The starting design was an 85-residue minibinder with three helices, modelled against the tRNA threonylcarbamoyladenosine biosynthesis protein TsaE from a Clostridiales bacterium.

Target sequence: MRNNTLEKTMQTVLTADEKETELVGRKLGEKLRGGEVIALDGDLGAGKTIFTKGIAQGLGISAQILSPTFNIVREYAGRLKLYHFDFYRLSEAEELREIGFAEYLQPDAVVVIEWAELFPEVLPQQRISVHISYQKENETGRELLLCGEETFLENNL

Starting binder sequence: SSLERLNELDEEFSKLFFKYYPEPDPEVYREKAKEFEAAGFGEDGEFVNNEKFKVSPEDRKKFSQLKKEMKKTQRERRKELKAAQ

Predicted structure:
């Protein structure tokens, strides 16, 4: 039974460096079942691609994870398909429609989106949101604010 | 596969773009890439705005060829995704 009052869980995770940020991504990736959309936001250079590398590790992907440059999406195969989007250079949501963004939302796939906040109108209501920001006194540290269903955000992140 | 071909095309396009805009700051690089995409190409993928971007005649042809092939491959990939549903 699903109802409109299902509680979303928010969790804050502090990481000391890139390795820890990557590890949080890996732990999240290990829990994914397919059909999830993960919206990454945060400061420029904060670690969205590092977190995505972690997610890919949790999916068993050994390929190098690169943020798309002139494509809008890169595709990887692990225990689930991973579609890695970066919305940064898009001018309009129509560009996403032209490449068939909605067709990437498949039950055997995970969609990870950097700069997702630029086009919130294309995002499904049910999604995992991760906001990555700098820590005040630790240049390599990050603050990760994760929001989504309780099953993905339990205390073992 | 169309997946692998898209990745190869993106890499080739990026190398050629970097030849003209070797920007080490990722923020500035992304802004230049966005501008180049929006203003440099016509609807059919032909490179059209050399006044602004000063690309050699040889490289204009290469950019056009890459962009057109990327558009074709993207359409092919979308069809594959629909067929898998």
């Amino acid at each position: 039974m699903r109802n409109n009052t299902l509680e979303k869980t928010m969790q804050t995770v502090l990481t000391a460096d890139e390795k820890e940020t990557e590890l949080v991504g890996r732990k999240l990736g290990e829990k994914l079942r397919g059909g999830e959309v993960i919206a990454l936001d945060g400061d420029l250079g904060a670690g969205k691609t590092i977190f995505t590398k972690g997610i890919a590790q949790g999916l068993g992907i050994s390929a190098q994870i690169l943020s798309p440059t002139f494509n809008i999406v890169r595709e990887y195969a692990g225990r689930l398909k991973l579609y890695h989007f970066d919305f940064y250079r898009l001018s309009e949501a129509e560009e996403l429609r032209e490449i068939g963004f909605a067709e990437y939302l498949q039950p055997d796939a995970v969609v990870v989106i950097e700069w997702a906040e630029l086009f919130p109108e294309v995002l499904p209501q049910q999604r995992i949101s991760v906001h990555i920001s700098y820590q005040k006194e630790n240049e390599t540290g990050r603050e990760l604010l994760l929001c989504g269903e309780e099953t993905f955000l339990e205390n073992n992140l | 596969s169309s997946l692998e071909r898209l990745n190869e095309l993106d890499e080739e396009f990026s190398k050629l773009f970097f030849k003209y805009y070797p920007e080490p700051d990722p923020e500035v690089y992304r802004e230049k890439a966005k501008e180049f995409e929006a203003a440099g190409f016509g609807e059919d993928g032909e490179f059209v705005n050399n006044e602004k971007f000063k690309v050699s005649p040889e490289d204009r042809k290469k950019f056009s060829q890459l962009k057109k092939e990327m558009k074709k491959t993207q359409r092919e990939r979308r069809k594959e995704l629909k067929a898998a549903q």

All structures and binding effects described here were computed, and none of the binders was made or assayed.

The binder's helices converged on a target loop bearing Phe70 and Asn71. Helix 1 laid Phe13, Ser14 and Phe17 against the Phe70 ring, while its Asp10 hydrogen-bonded to the loop backbone and formed a salt bridge with target Arg74. Helix 2 reached target Leu44, Asp86, Tyr88, Arg89 and Glu114. Helix 3 ran past target Glu75 and the stretch from Arg97 to Tyr104. Each variant was built from, and compared with, the incumbent, the best design up to that point.

## Variant 1: positions 7, 10 and 81

With p.Asn7Trp + p.Asp10Val + p.Leu81Trp, predicted binding was greatly reduced. No reliable pose emerged, so the new contacts were unknown. Valine could not have reproduced the hydrogen bonds and salt bridge of the Asp10 side chain. Tryptophan also added bulk where Asn7 had grazed target Asn71, Arg74 and Glu75, and where Leu81 had rested on target Glu103 and Tyr104. Any of these changes could have contributed.

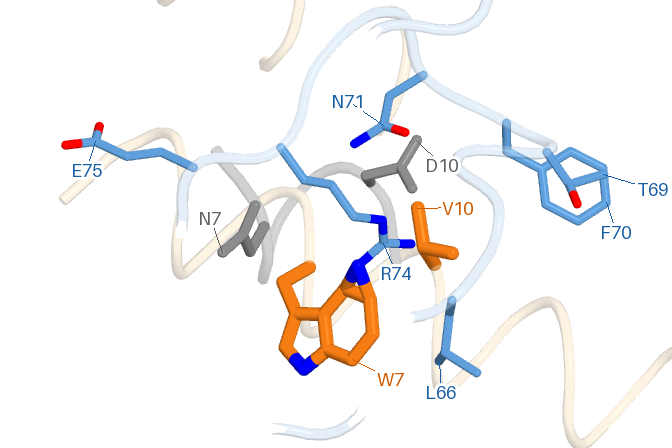
Mutations p.Asp10Val + p.Asn7Trp near target Phe70, Asn71, Arg74 and Glu75, with old side chains in gray, new ones in orange and target residues in blue. Each close-up shows one of several predicted models, with close polar atoms joined by dashes; some don't hold up in repeat predictions, and the text doesn't count them.

## Variant 2: positions 78, 82 and 84

The combination p.Arg78Tyr + p.Lys82Glu + p.Ala84Leu left predicted binding essentially unchanged. In helix 3, Tyr78 gave up arginine's hydrogen bond to the target Arg97 backbone but lay along Glu98, Ile99, Gly100 and Glu103. Glu82 lost the contact lysine had made with target Glu103, and position 84 stayed clear of the target. The tyrosine's broader contact may have offset the losses.

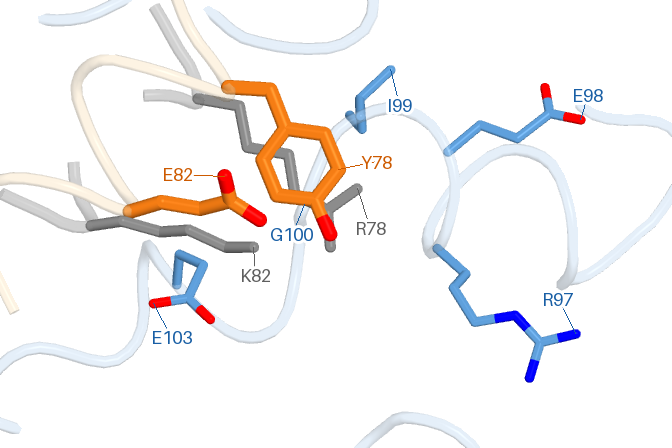
Mutations p.Arg78Tyr + p.Lys82Glu beside target Arg97 to Gly100 and Glu103.

## Variant 3: position 13

On its own, p.Phe13Val ranked about level with the incumbent. The smaller side chain still touched target Phe70, and binder Phe36 now met that ring too. This helix 1 position apparently did not require an aromatic residue.

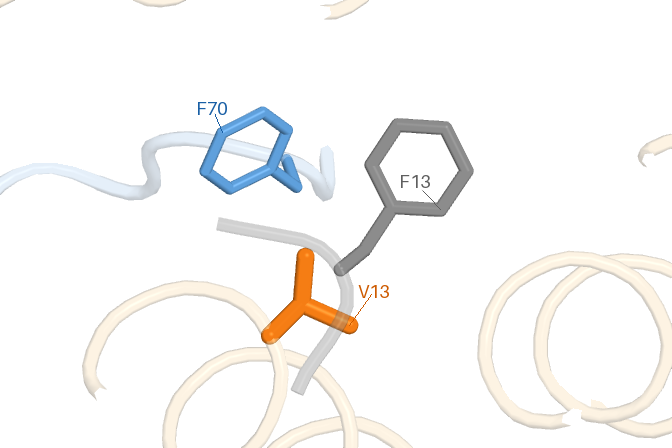
Mutation p.Phe13Val beside target Phe70.

## Variant 4: position 27

The mutation p.Glu27Asp was computed to be neutral. Shortening this helix 2 acid preserved its contact with target Leu44 and added a hydrogen bond to the Gly45 backbone. The extra bond brought no evident benefit, and Glu27 was retained.

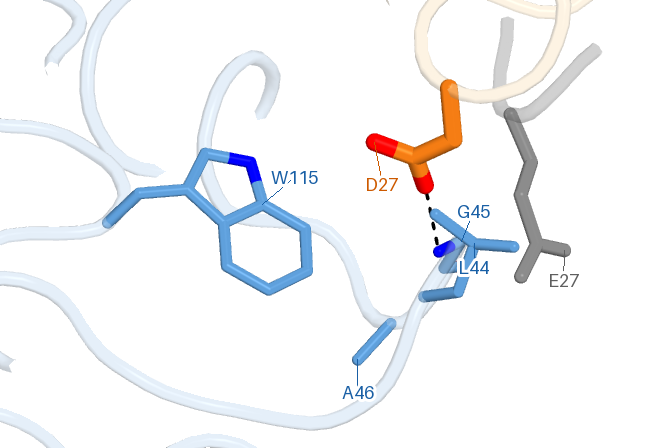
Mutation p.Glu27Asp near target Leu44 and Gly45, with the old binder superimposed on the new pose.

## Variant 5: positions 10, 17 and 27

The variant p.Asp10Glu + p.Phe17Ile + p.Glu27Arg was expected to be a weaker binder. Glu10 still hydrogen-bonded to the target loop, now including Thr69, but the salt bridge to Arg74 was gone. Ile17 stayed against target Phe70, while binder Ser14 lost touch with it. Arg27 moved from target Leu44 to Gly45 and came close to target Arg142, a like charge. Both the missing ion pair and the repulsion were plausible costs.

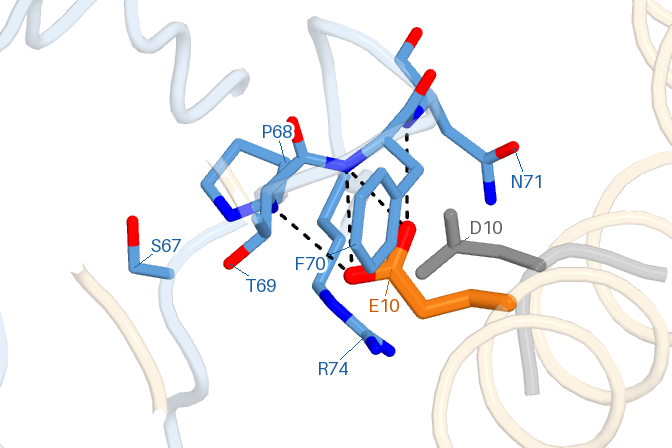
Mutation p.Asp10Glu beside target Thr69, Phe70, Asn71 and Arg74.

## Variant 6: positions 7, 30 and 81

Together, p.Asn7Arg + p.Arg30Lys + p.Leu81Tyr were computed to be unfavorable, and the binder could not be placed with confidence. Arg30 in helix 2 had paired with target Asp86 and Glu114, and lysine preserved its charge. Arg7 introduced a positive charge at a site near target Arg74, and Tyr81 replaced a compact aliphatic group with a ring. Without a pose, their effects could not be separated.

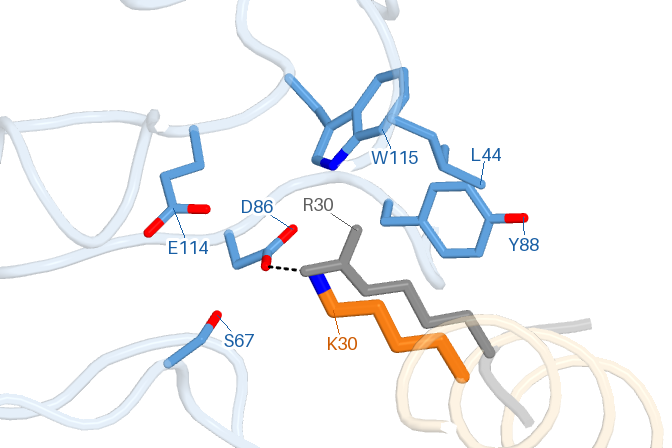
Mutation p.Arg30Lys near target Asp86, Tyr88 and Glu114.

## Variant 7: positions 27, 37 and 81

The set p.Glu27Tyr + p.Glu37Arg + p.Leu81His ranked far worse, again without a dependable pose. Glu37 in helix 2 had touched target Phe70 and formed a salt bridge with Arg89, so reversing its charge may have turned attraction into repulsion. The changes facing target Leu44, at position 27, and Tyr104, at position 81, may also have mattered.

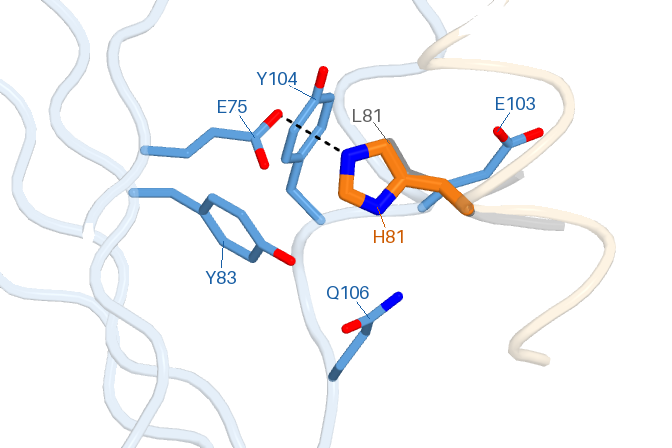
Mutation p.Leu81His near target Glu103, Tyr104 and Gln106.

## Variant 8: position 3

Predicted binding was improved by p.Leu3Met. Near the start of helix 1, leucine had touched only target Glu75, whereas the longer, flexible methionine also reached Tyr76. In helix 3, Leu81 gained a backbone hydrogen bond to target Gln106, suggesting that the whole binder had settled a little differently. This variant became the incumbent.

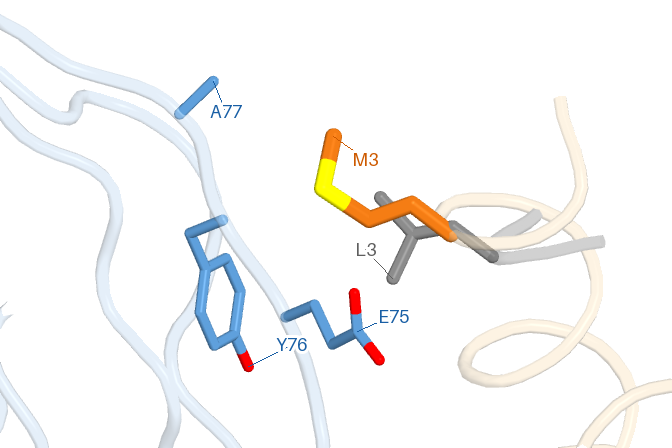
Mutation p.Leu3Met beside target Glu75 and Tyr76.

## Variant 9: positions 27, 37 and 81

The mutations p.Glu27Tyr + p.Glu37Ala + p.Leu81Phe were expected to hurt binding. Tyr27 remained on target Leu44, but Ala37 no longer reached Arg89. Phe81 added contact with target Tyr83 and lost the backbone bond to Gln106. Elsewhere, binder Arg30, Glu31 and Lys82 lost contacts with target Glu114, Tyr88 and Glu103, respectively. These losses seemed to outweigh new polar links from binder Asp10 to target Thr69 and from Glu11 to Arg74.

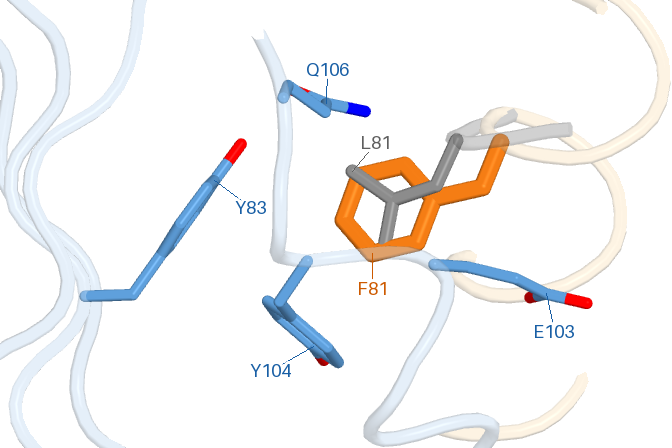
Mutation p.Leu81Phe among target Tyr83, Glu103, Tyr104 and Gln106.

## Variant 10: position 11

The single mutation p.Glu11Asp was computed to be favorable. Glutamate had only brushed target Arg74, while aspartate formed a salt bridge with it. Nearby in helix 1, Asn7 gained a backbone hydrogen bond to Arg74, and Asp10 bonded to the target Thr69 backbone, though it lay less closely against Arg74. The shorter acid probably placed its charge better. Asp11 joined Met3 in the incumbent.

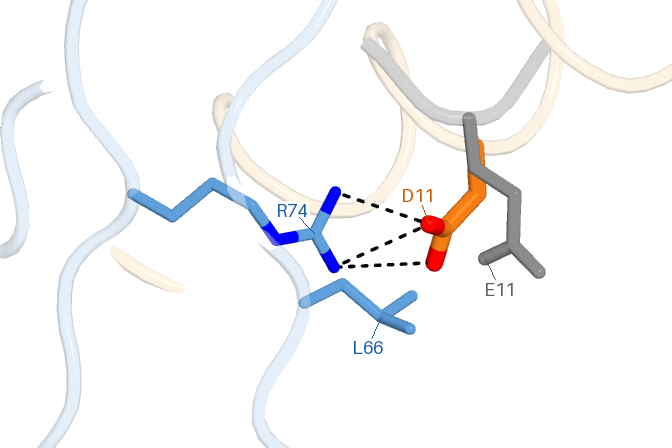
Mutation p.Glu11Asp near target Leu66 and Arg74.

## Variant 11: position 77

Introducing p.Arg77Asn reduced predicted binding. Arginine in helix 3 had formed a salt bridge with target Glu75; the short, neutral asparagine instead hydrogen-bonded to Tyr104. Binder Met3 gained contact with target Val73 and Arg74, but the recently acquired hydrogen bonds of Asn7 and Asp10 disappeared. The ion pair therefore appeared to help seat the neighboring helix as well.

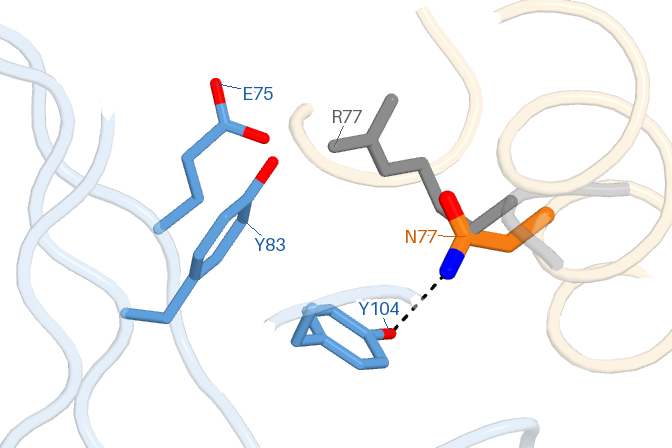
Mutation p.Arg77Asn near target Glu75, Tyr83 and Tyr104.

## Variant 12: position 31

Predicted binding was about the same after p.Glu31Thr. Glutamate in helix 2 had leaned on target Tyr88 and hydrogen-bonded to it, whereas threonine scarcely reached it. That interaction seemed dispensable, although the incumbent kept Glu31.

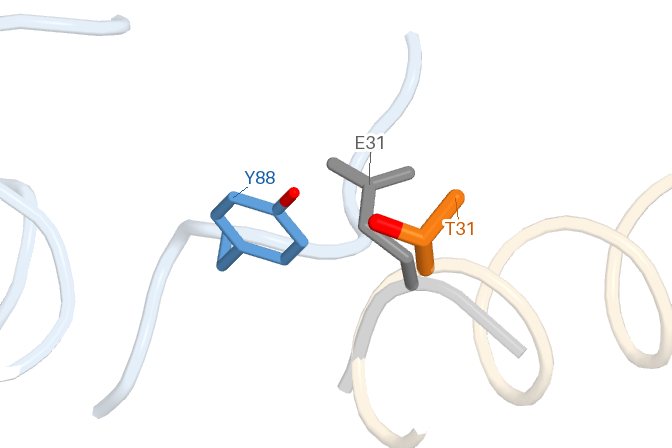
Mutation p.Glu31Thr beside target Tyr88.

## Variant 13: positions 14, 27 and 30

The variant p.Ser14Ile + p.Glu27Asp + p.Arg30Lys was expected to be a stronger binder. Ile14 offered more nonpolar surface than serine and touched target Thr69 as well as Phe70. Asp27 made the contacts that glutamate was by then making with target Leu44 and Gly45. Lys30 held target Ser67, Asp86 and Tyr88 but not Glu114, and binder Asn7 lost its backbone bond to Arg74. Better coverage of the loop was a plausible explanation, though Ile14 was never tested alone. All three mutations were carried forward.

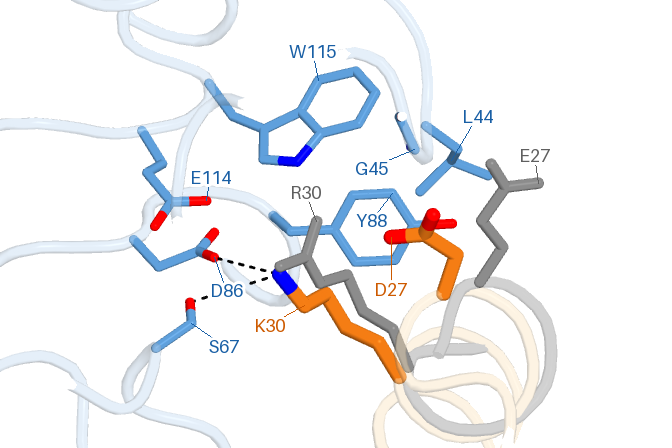
Mutations p.Arg30Lys + p.Glu27Asp near target Leu44, Gly45, Ser67, Asp86, Tyr88 and Glu114.

## Variant 14: positions 7, 81 and 82

Predicted binding fell sharply with p.Asn7Met + p.Leu81Met + p.Lys82Ile. Met7 touched target Arg74 but lacked asparagine's hydrogen bond to the Glu75 backbone. Met81 and Ile82 stayed against target Glu103, yet the bond from position 81 to Gln106 was lost. Binder Leu6 also lost its hydrogen bond to target Asn71, Gln74 switched its bond from Tyr104 to Asn71, and Arg77 sat less snugly on Glu75. A few added nonpolar contacts apparently could not make up for the disturbed polar network.

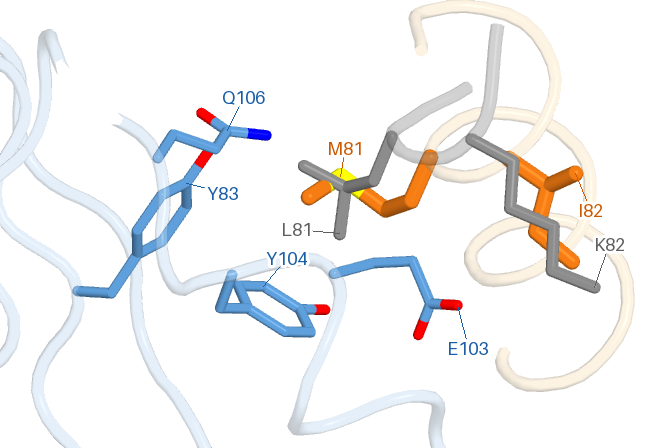
Mutations p.Leu81Met + p.Lys82Ile near target Glu103, Tyr104 and Gln106.

## Variant 15: positions 13, 29 and 60

The combination p.Phe13Met + p.Tyr29Phe + p.Arg60Ala ranked better. Met13 remained against target Phe70, and binder Phe36 joined it there. Phe29 made less contact with target Thr69 than tyrosine had, and position 60 lay away from the interface. The Phe36 contact had also appeared with Val13 without benefit, so the contacts did not clearly explain the gain. The variant became the incumbent.

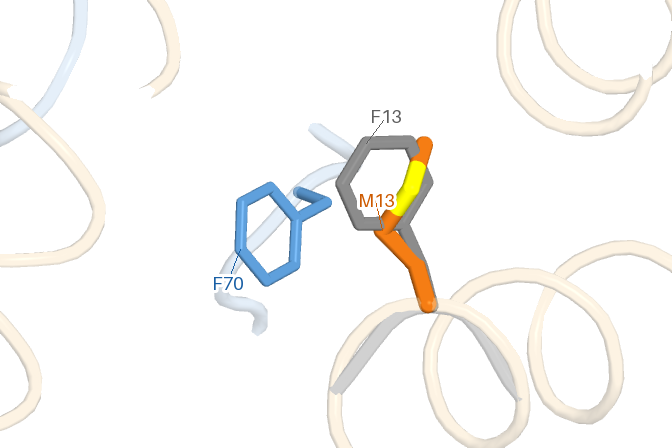
Mutation p.Phe13Met beside target Phe70.

## Variant 16: position 10

The mutation p.Asp10Ile was computed to be strongly unfavorable. Isoleucine touched target Asn71 and Arg74 but could neither bond to the backbone of Thr69, Phe70 and Asn71 nor pair with the arginine. Binder Gln74 gained a bond to target Asn71, while Asn7, Ile14 and Lys30 lost contacts with Arg74, Thr69 and Tyr88, respectively. As a lone mutation, this was the clearest evidence that the aspartate anchored the interface.

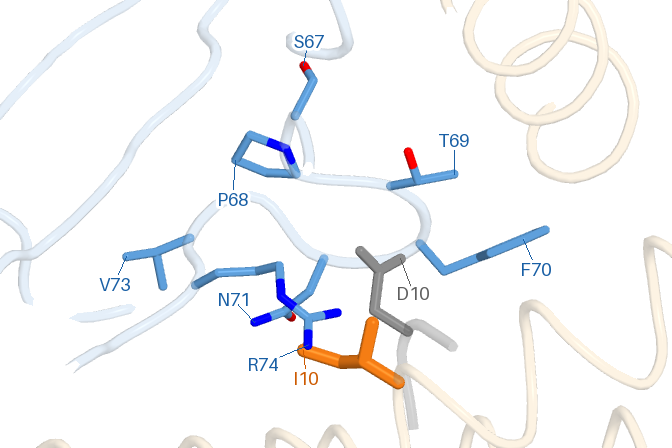
Mutation p.Asp10Ile beside target Thr69, Phe70, Asn71 and Arg74.

## The final design

The best design was variant 15, which carried p.Leu3Met + p.Glu11Asp + p.Phe13Met + p.Ser14Ile + p.Glu27Asp + p.Tyr29Phe + p.Arg30Lys + p.Arg60Ala. Its interface was modelled with confidence, and its predicted binding was far better than that of the starting design.

Final binder sequence: SSMERLNELDDEMIKLFFKYYPEPDPDVFKEKAKEFEAAGFGEDGEFVNNEKFKVSPEDAKKFSQLKKEMKKTQRERRKELKAAQ

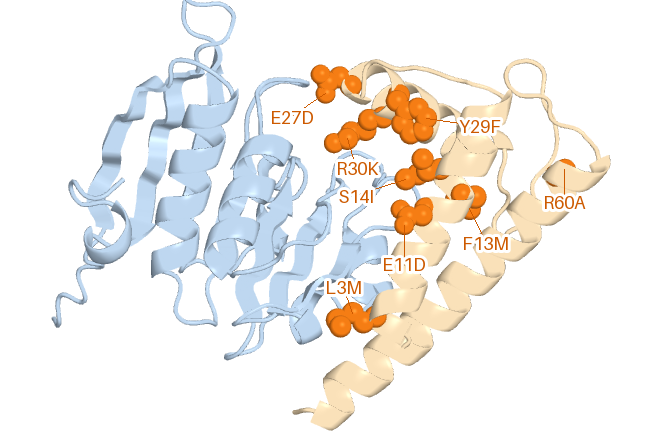
The final complex, with the target in pale blue, the binder in pale orange and side chains that differ from the start as orange spheres.

## What the target asked of a binder

The predictions favored a nonpolar pocket around target Phe70, lined by binder Met13, Ile14, Phe17, Ala33, Phe36 and Met70, with short acids beside it. Asp10 gripped the loop backbone and, with Asp11, paired with target Arg74. Methionine was preferred to leucine at position 3, whereas positions 13 and 31 tolerated smaller side chains.

Around this core, the favored designs matched the target's charges: binder Arg77 faced Glu75, Lys30 faced Asp86 and, in the final model, Glu114, and Glu37 faced Arg89. Every variant that replaced Asn7, Glu37 or Leu81 ranked worse, so these residues seemed worth keeping, although none was changed alone. The predictions also cautioned, less directly, against a positive charge at position 27, near target Arg142. Most clearly, they argued against trading Arg77 for a short neutral residue or Asp10 for a hydrophobic one.